# Side-chain substitutions in a minibinder against ribosomal protein uL18

A binder at this site on large ribosomal subunit protein uL18 has to cover a chemically mixed surface. Strands present aromatic and aliphatic side chains among polar ones, and the surrounding loops carry both positive and negative charges. The problem is to bury the nonpolar patches without stranding the polar groups beside them. All structures and effects on binding described here come from computational models of the complex, with none measured experimentally.

Target sequence: MISKPDKNKLRQKRHTRVRGKISGTTETPRLNVFRSNTNIYAQVIDDVTGTTLASASSLKLTGTKTEQAAEVGKLVAEAAKAKGVEEVVFDRGGYLYHGRVAALATAAREAGLKF

Starting binder sequence: DSEEESEDILEVLLEALEEFKKFRRIVKKIFRKNNFSKLSDKVVEEIMEDMGNFMRQVRRIFRKRGHPKLINPVFDAFAEYFDKLLEEALREQ

Backbone model:
């Protein structure tokens, strides 16, 4: 009666930790948004491989913050589509779905991403 | 109980802080590797990849420990520090 399975279960848990919290996959990557006071950033991330498939930011954009957010949404969607991504899981990062985040999401949908 | 909840939240915040420290070091290394150059497309792309990894790890920490409602305030705090980090790095040229 020895309970050594705990060690094996812990190894399995570590190997699948990304899987247990994956919000995006290779077929349906995660559209992630990060918003600072002055900028907005978006990435399309394959959470299985841990790689970023597409990204865009407002760092070199002009216009209002809302106009910049819309452009970021368009740019990241175009970059994702160039990599063959058609559908994403939108991860607001806990932000409310309005203002700059909504502008980004609307533009990304208008550029052809499904979510 | 309330004290146990507070201690668990503190541990989660400390783990998130460690992830931010790792991200900050990576950003500084990226700028040093590029001679503190302006925000070229390459520098931005490298930072964005590491930012995505950082945010994923922080979200995992809070969700695993049962505190998903703290993710927003924590990311808001990190966003302010990130703006300052970029300003500092650009000034050093």
């Amino acid at each position: 009666m020895i309970s050594k399975p705990d060690k094996n279960k812990l190894r399995q848990k570590r190997h699948t930790r990304v899987r247990g919290k994956i919000s995006g996959t290779t077929e349906t990557p995660r559209l992630n948004v990060f918003r600072s006071n002055t900028n907005i950033y978006a990435q399309v991330i394959d959470d299985v491989t841990g790689t970023t498939l597409a990204s865009a930011s407002s760092l070199k954009l002009t216009g209002t913050k809302t106009e910049q957010a819309a452009e970021v949404g368009k740019l990241v969607a175009e970059a994702a589509k160039a990599k063959g991504v058609e559908e994403v899981v939108f991860d607001r990062g806990g932000y409310l779905y309005h203002g700059r985040v909504a502008a980004l999401a609307t533009a990304a949908r208008e550029a052809g991403l499904k979510f | 109980d309330s004290e146990e909840e507070s201690e668990d939240i503190l541990e989660v915040l400390l783990e998130a802080l460690e992830e931010f420290k790792k991200f900050r070091r990576i950003v500084k290394k990226i700028f040093r590797k590029n001679n503190f150059s302006k925000l070229s497309d390459k520098v931005v792309e490298e930072i964005m990849e590491d930012m995505g990894n950082f945010m994923r790890q922080v979200r995992r920490i809070f969700r695993k420990r049962g505190h998903p409602k703290l993710i927003n305030p924590v990311f808001d705090a990190f966003a302010e520090y990130f703006d300052k980090l970029l300003e500092e790095a650009l000034r050093e040229q």

The 93-residue binder meets the target mainly through its second and third helices and the loop preceding helix 2. Every substitution is in the binder. Each round is compared with the reference, the best design up to that point.

## Round 1: p.Arg59Ala and p.Leu86Val

Binder Arg59, in helix 2, forms a salt bridge with target Asp91 but lies near the like charge of target Arg30. Binder Leu86, in helix 3, grazes target Tyr41 and Leu59. The calculation is indifferent to shortening both, and the starting design remains the reference. Neither new residue holds a steady contact, and the binder shifts. Losing an attraction and a repulsion together may roughly cancel.

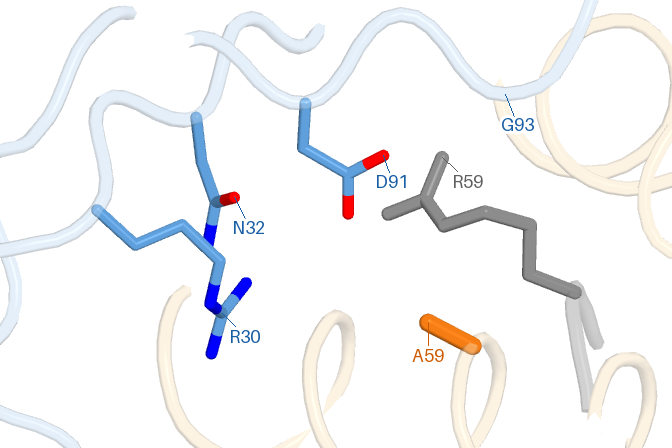
The p.Arg59Ala site near target Arg30 and Asp91, with the old side chain in gray, the new one in orange and target residues in blue. Here and below, any dashes link polar atoms that lie close in one sampled model; the text follows the consensus of the predictions, so the two can differ.

## Round 2: p.Leu39Val and p.Asp83Glu

Binder Leu39, in the loop, rests against target Leu59 and makes a backbone hydrogen bond to target Lys60. Binder Asp83, in helix 3, hydrogen-bonds to target Ser36 and the Asn37 backbone. This pair is disfavored by the calculation and is dropped. No reliable binding arrangement emerges, so contacts cannot explain the result or assign it to either substitution.

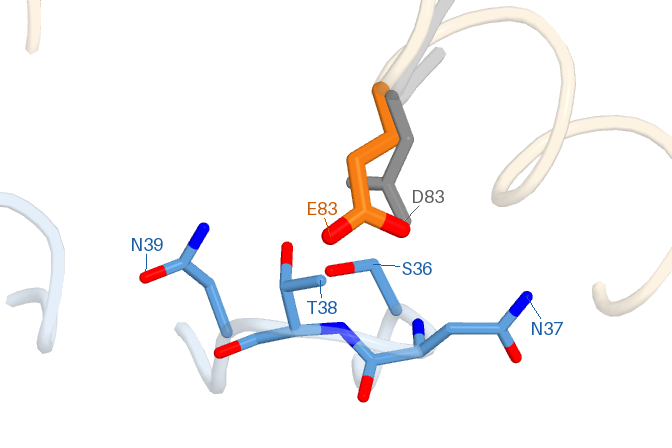
The p.Asp83Glu variant overlaid on the reference pose, beside target Ser36, Asn37 and Asn39.

## Round 3: p.Met55Val and p.Arg56Tyr

In helix 2, binder Met55 lies against target Asn32 and Phe34, while binder Arg56 pairs with target Asp47 close to target Arg30. The calculation strongly favors the double substitution, which becomes the reference. In a shifted pose, Val55 keeps both contacts and adds target Ile45, and Tyr56 covers target Ile45, Asp47 and Gly50. Burying Ile45 and removing a positive charge near Arg30 plausibly outweigh the lost salt bridge, although this round cannot divide the credit.

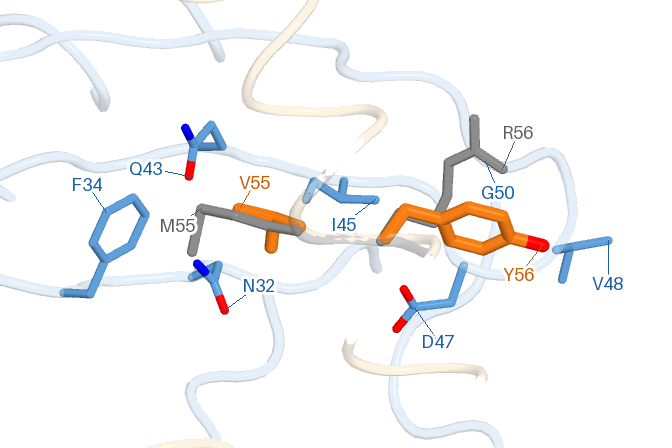
The p.Met55Val and p.Arg56Tyr sites with target Asn32, Phe34, Ile45, Asp47 and Gly50, the old binder overlaid on the new pose.

## Round 4: p.Arg59Tyr

In the new reference, binder Arg59 bridges to target Asp47 and Asp91, hydrogen-bonds to target Ser23 and presses against target Arg30. Tyrosine is favored by the calculation and is carried forward. Tyr59 contacts target Ile22 and Arg30 and hydrogen-bonds to target Asp91. A neutral ring probably lies beside Arg30 without repulsion while retaining a polar link, whereas alanine could only remove the charge.

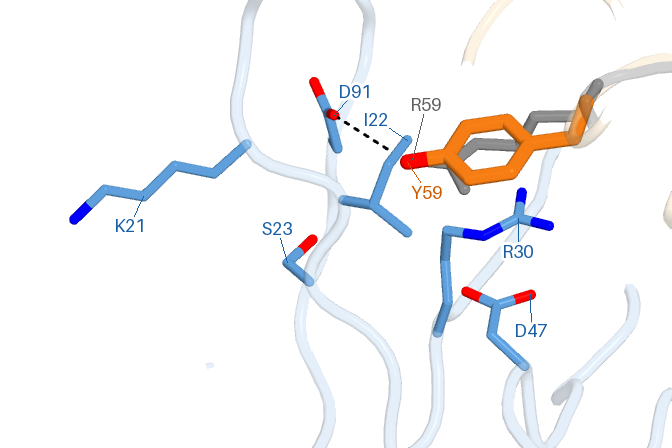
The p.Arg59Tyr site among target Ile22, Ser23, Arg30, Asp47 and Asp91.

## Round 5: p.Arg63Leu and p.Asn72Met

Binder Arg63, in helix 2, touches target Ile22. Binder Asn72, in helix 3, contacts target Tyr95 and hydrogen-bonds to the target Arg92 backbone. The calculation finds little difference, and the reference stands. Leu63 meets target Gly20 and Ile22, with a backbone hydrogen bond to Gly20, while Met72 lies against target Arg92 and Tyr95. These gains may only offset the lost Asn72 hydrogen bond.

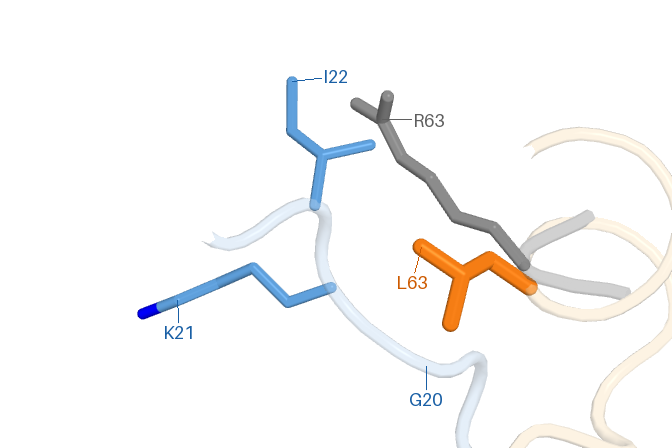
An overlay of p.Arg63Leu beside target Gly20, Lys21 and Ile22.

## Round 6: p.Leu39Glu and p.Glu80Asp

Binder Leu39 contacts target Leu59 and Lys60. Binder Glu80, in helix 3, lies along target Ser36 and Asn37, hydrogen-bonding to both the side chain and backbone of Asn37. The pair is strongly disfavored and is discarded. Glu39 only brushes Lys60, and Asp80 keeps just the bond to the Asn37 backbone. A charge likely makes a poor cover for Leu59, and aspartate has less reach, so either could contribute.

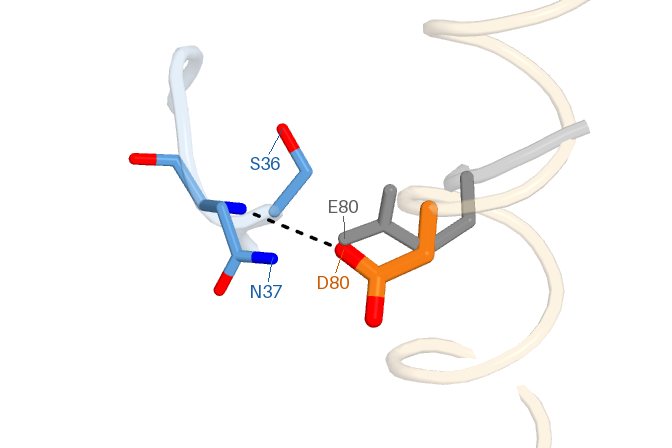
The p.Glu80Asp site beside target Ser36 and Asn37.

## Round 7: p.Asp1His

Binder Asp1, at the amino terminus, has no persistent target contact. Histidine is neutral in the calculation and is not retained. It also makes no steady contact, as expected for a position outside the interface.

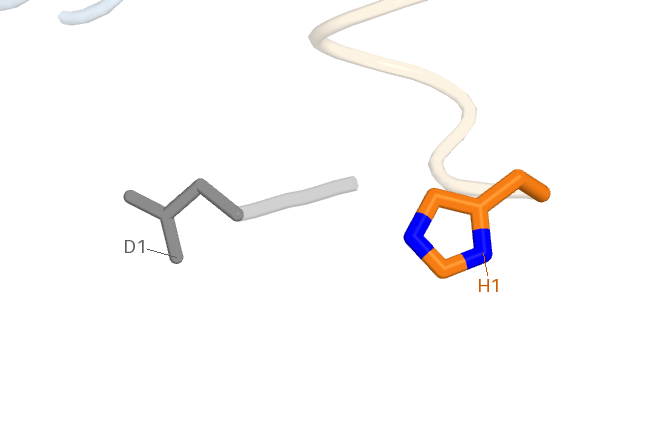
An overlay of p.Asp1His, with no target residue near enough to be drawn.

## Round 8: p.Phe82Leu

Binder Phe82, in helix 3, sits against target Tyr41. The calculation rates leucine about equally, leaving the reference unchanged. Leu82 preserves the contact, which suggests that nonpolar bulk suffices here without an aromatic ring.

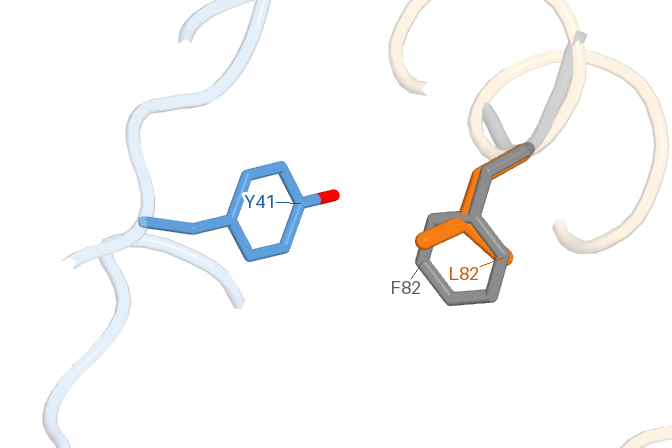
An overlay of p.Phe82Leu against target Tyr41.

## Round 9: p.Gly52Arg

Binder Gly52, in helix 2, makes only glancing contact with target Gln43, Ile45 and Thr52. The calculation strongly disfavors arginine, and glycine stays. Arg52 reaches Ile45, but the binder shifts: its Tyr56 loses target Ile45 and Asp47, and its Val55 loses target Asn32. The long side chain apparently acts as a wedge where the helix needs to lie close to the strands.

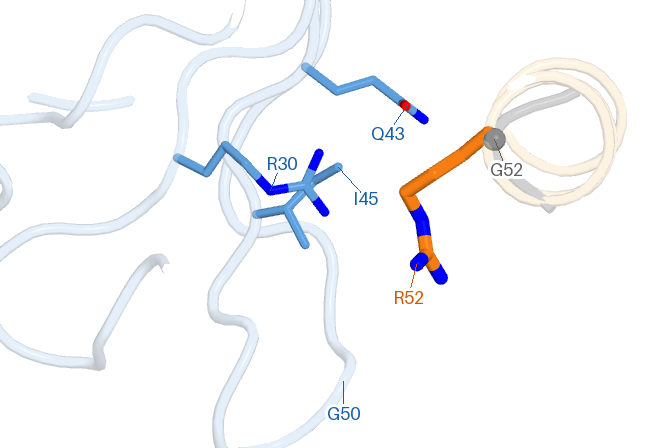
An overlay of p.Gly52Arg with target Arg30, Gln43, Ile45 and Gly50.

## Round 10: p.Ala79His and p.Glu80Gln

Binder Ala79, in helix 3, nestles against target Phe34, Arg35 and Ser36, while binder Glu80 bonds twice to target Asn37. This variant is disfavored by a wide margin and is set aside. His79 loses the Arg35 contact, and Gln80 keeps only the side-chain hydrogen bond. Crowding by the ring and a weaker hold on the loop are both plausible causes.

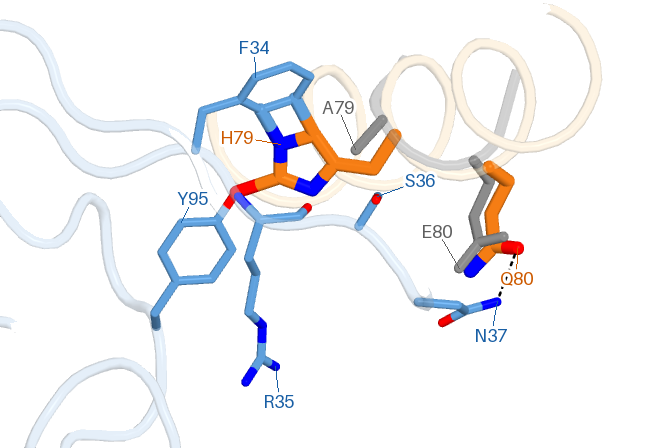
An overlay of p.Ala79His and p.Glu80Gln along target Phe34, Arg35, Ser36 and Asn37.

## Round 11: p.Lys64Glu

Binder Lys64, in helix 2, has a backbone hydrogen bond with target Arg19. Reversing its charge leaves the calculated outcome essentially level, so the reference holds. Glu64 merely skims target His15, Arg19, Gly20 and Ile22 and forms no salt bridge, suggesting that this edge contributes little.

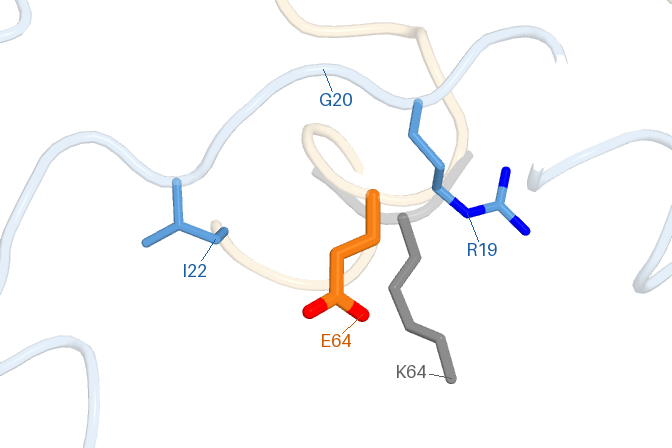
An overlay of p.Lys64Glu near target Arg19, Gly20 and Ile22.

## Round 12: p.Glu5Arg and p.Val44Leu

Binder Glu5, in helix 1, is in marginal contact with target Arg17, and binder Val44, in helix 2, leans on target Lys60. The calculation shows no clear preference, and neither substitution is kept. Arg5 has no steady partner, while Leu44 maintains the Lys60 contact. The extra carbon seems to find nothing further to bury.

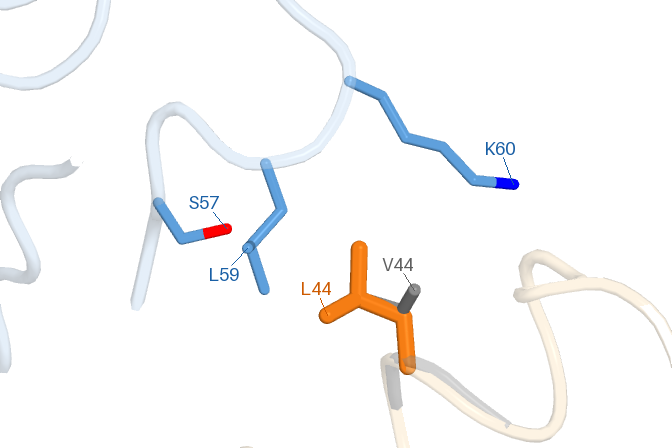
An overlay of p.Val44Leu near target Ser57, Leu59 and Lys60.

## Round 13: p.Val55Leu

Binder Val55 contacts target Asn32, Phe34 and Ile45. Leucine is neither favored nor disfavored, and valine remains. Leu55 keeps Phe34 but exchanges the other two for target Gln43, while binder Tyr56 gains a hydrogen bond to the target Asp47 backbone. Either branched side chain appears to fit.

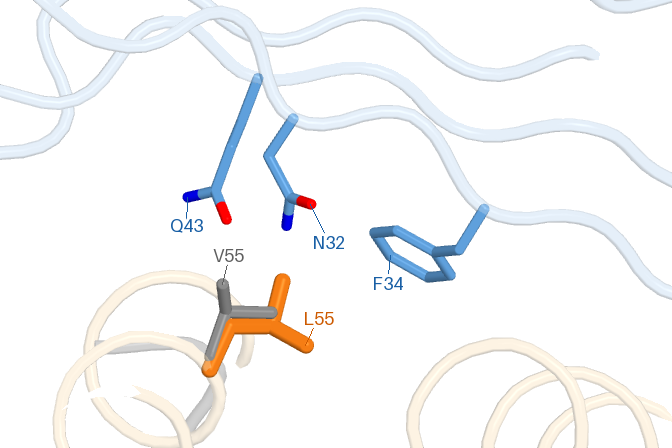
An overlay of p.Val55Leu with target Asn32, Phe34 and Gln43.

## Round 14: p.Leu39Tyr and p.Asp83His

Binder Leu39 covers target Leu59 and bonds to target Lys60 through the backbone. Binder Asp83 hydrogen-bonds to target Ser36, Asn39 and Tyr41. The calculation heavily disfavors the two rings, and they are rejected. As in round 2, the model settles on no dependable pose. At least one of these positions seems sensitive to shape, but they are never varied independently of other changes.

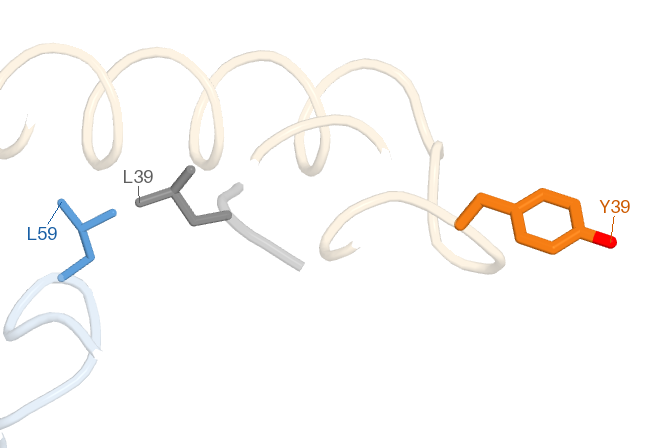
The p.Leu39Tyr variant overlaid on the reference pose, beside target Leu59.

## Round 15: p.Ala79Lys

Binder Ala79, which contacts target Phe34, Arg35 and Ser36, now changes alone. Lysine is strongly disfavored by the calculation, so alanine is retained. Lys79 puts a positive charge near target Arg35, and binder Glu80 loses its Ser36 contact and both Asn37 hydrogen bonds. Together with the histidine variant, this suggests limited room, probably compounded here by repulsion.

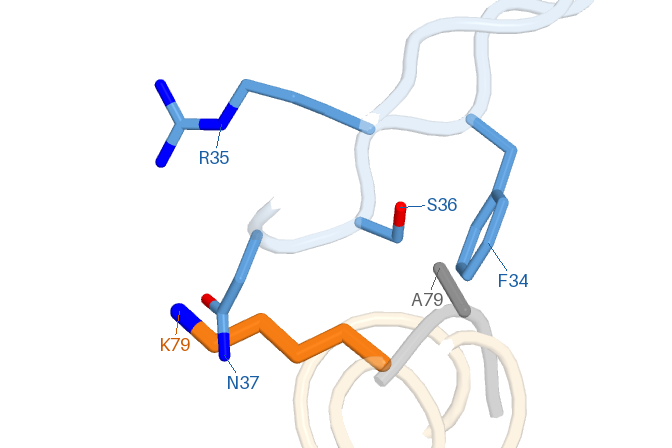
An overlay of p.Ala79Lys beside target Phe34, Arg35, Ser36 and Asn37.

## Round 16: p.Tyr56Gln and p.Phe82Met

Binder Tyr56 spans target Ile45, Asp47 and Gly50, and binder Phe82 abuts target Tyr41. The calculation disfavors this combination, and the reference is kept. Gln56 retains only Gly50, Met82 scarcely reaches Tyr41, and binder Glu80 loosens its hold on target Asn37. Because position 82 tolerates leucine, losing the Tyr56 ring is the likelier cause, though methionine may also contribute.

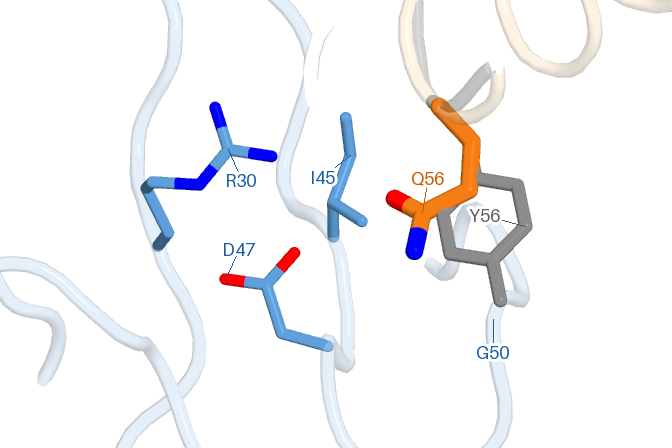
An overlay of p.Tyr56Gln with target Ile45, Asp47 and Gly50.

## The resulting design

The best design is the reference from round 4, carrying p.Met55Val, p.Arg56Tyr and p.Arg59Tyr. It is strongly favored over the start, and its interface is predicted with confidence.

Final binder sequence: DSEEESEDILEVLLEALEEFKKFRRIVKKIFRKNNFSKLSDKVVEEIMEDMGNFVYQVYRIFRKRGHPKLINPVFDAFAEYFDKLLEEALREQ

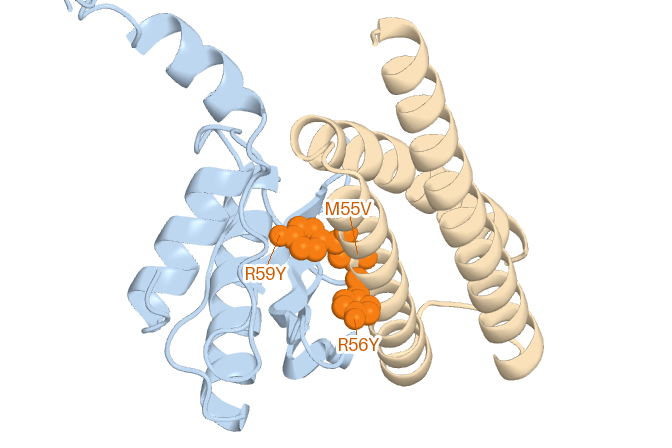
The whole complex, with the target in pale blue, the binder in pale orange and the side chains of p.Met55Val, p.Arg56Tyr and p.Arg59Tyr as orange spheres.

## What the predictions favor at this site

The predictions favor an uncharged helix 2 face over the target's strands. Valine or leucine at binder position 55 covers target Phe34, tyrosine at 56 covers target Ile45, and tyrosine at 59 lies beside target Arg30 while bonding to Asp91. The tyrosines fare better than arginines despite giving up salt bridges. Binder Met48 and Met51 add packing around target Tyr41, and Asp41 pairs with target Lys60, but these three are untested.

On helix 3, phenylalanine or leucine at binder position 82 suits target Tyr41, while Glu80 and Asp83 supply hydrogen bonds around the target loop from Ser36 to Asn39. These two acids and binder Leu39, against target Leu59, are best preserved, although the evidence comes only from paired substitutions.

The models argue against bulky or positive side chains at binder Gly52 and Ala79, where small residues appear to let the helices approach closely. Changes at peripheral binder positions 1, 5, 44, 63, 64 and 72 bring no clear predicted gain.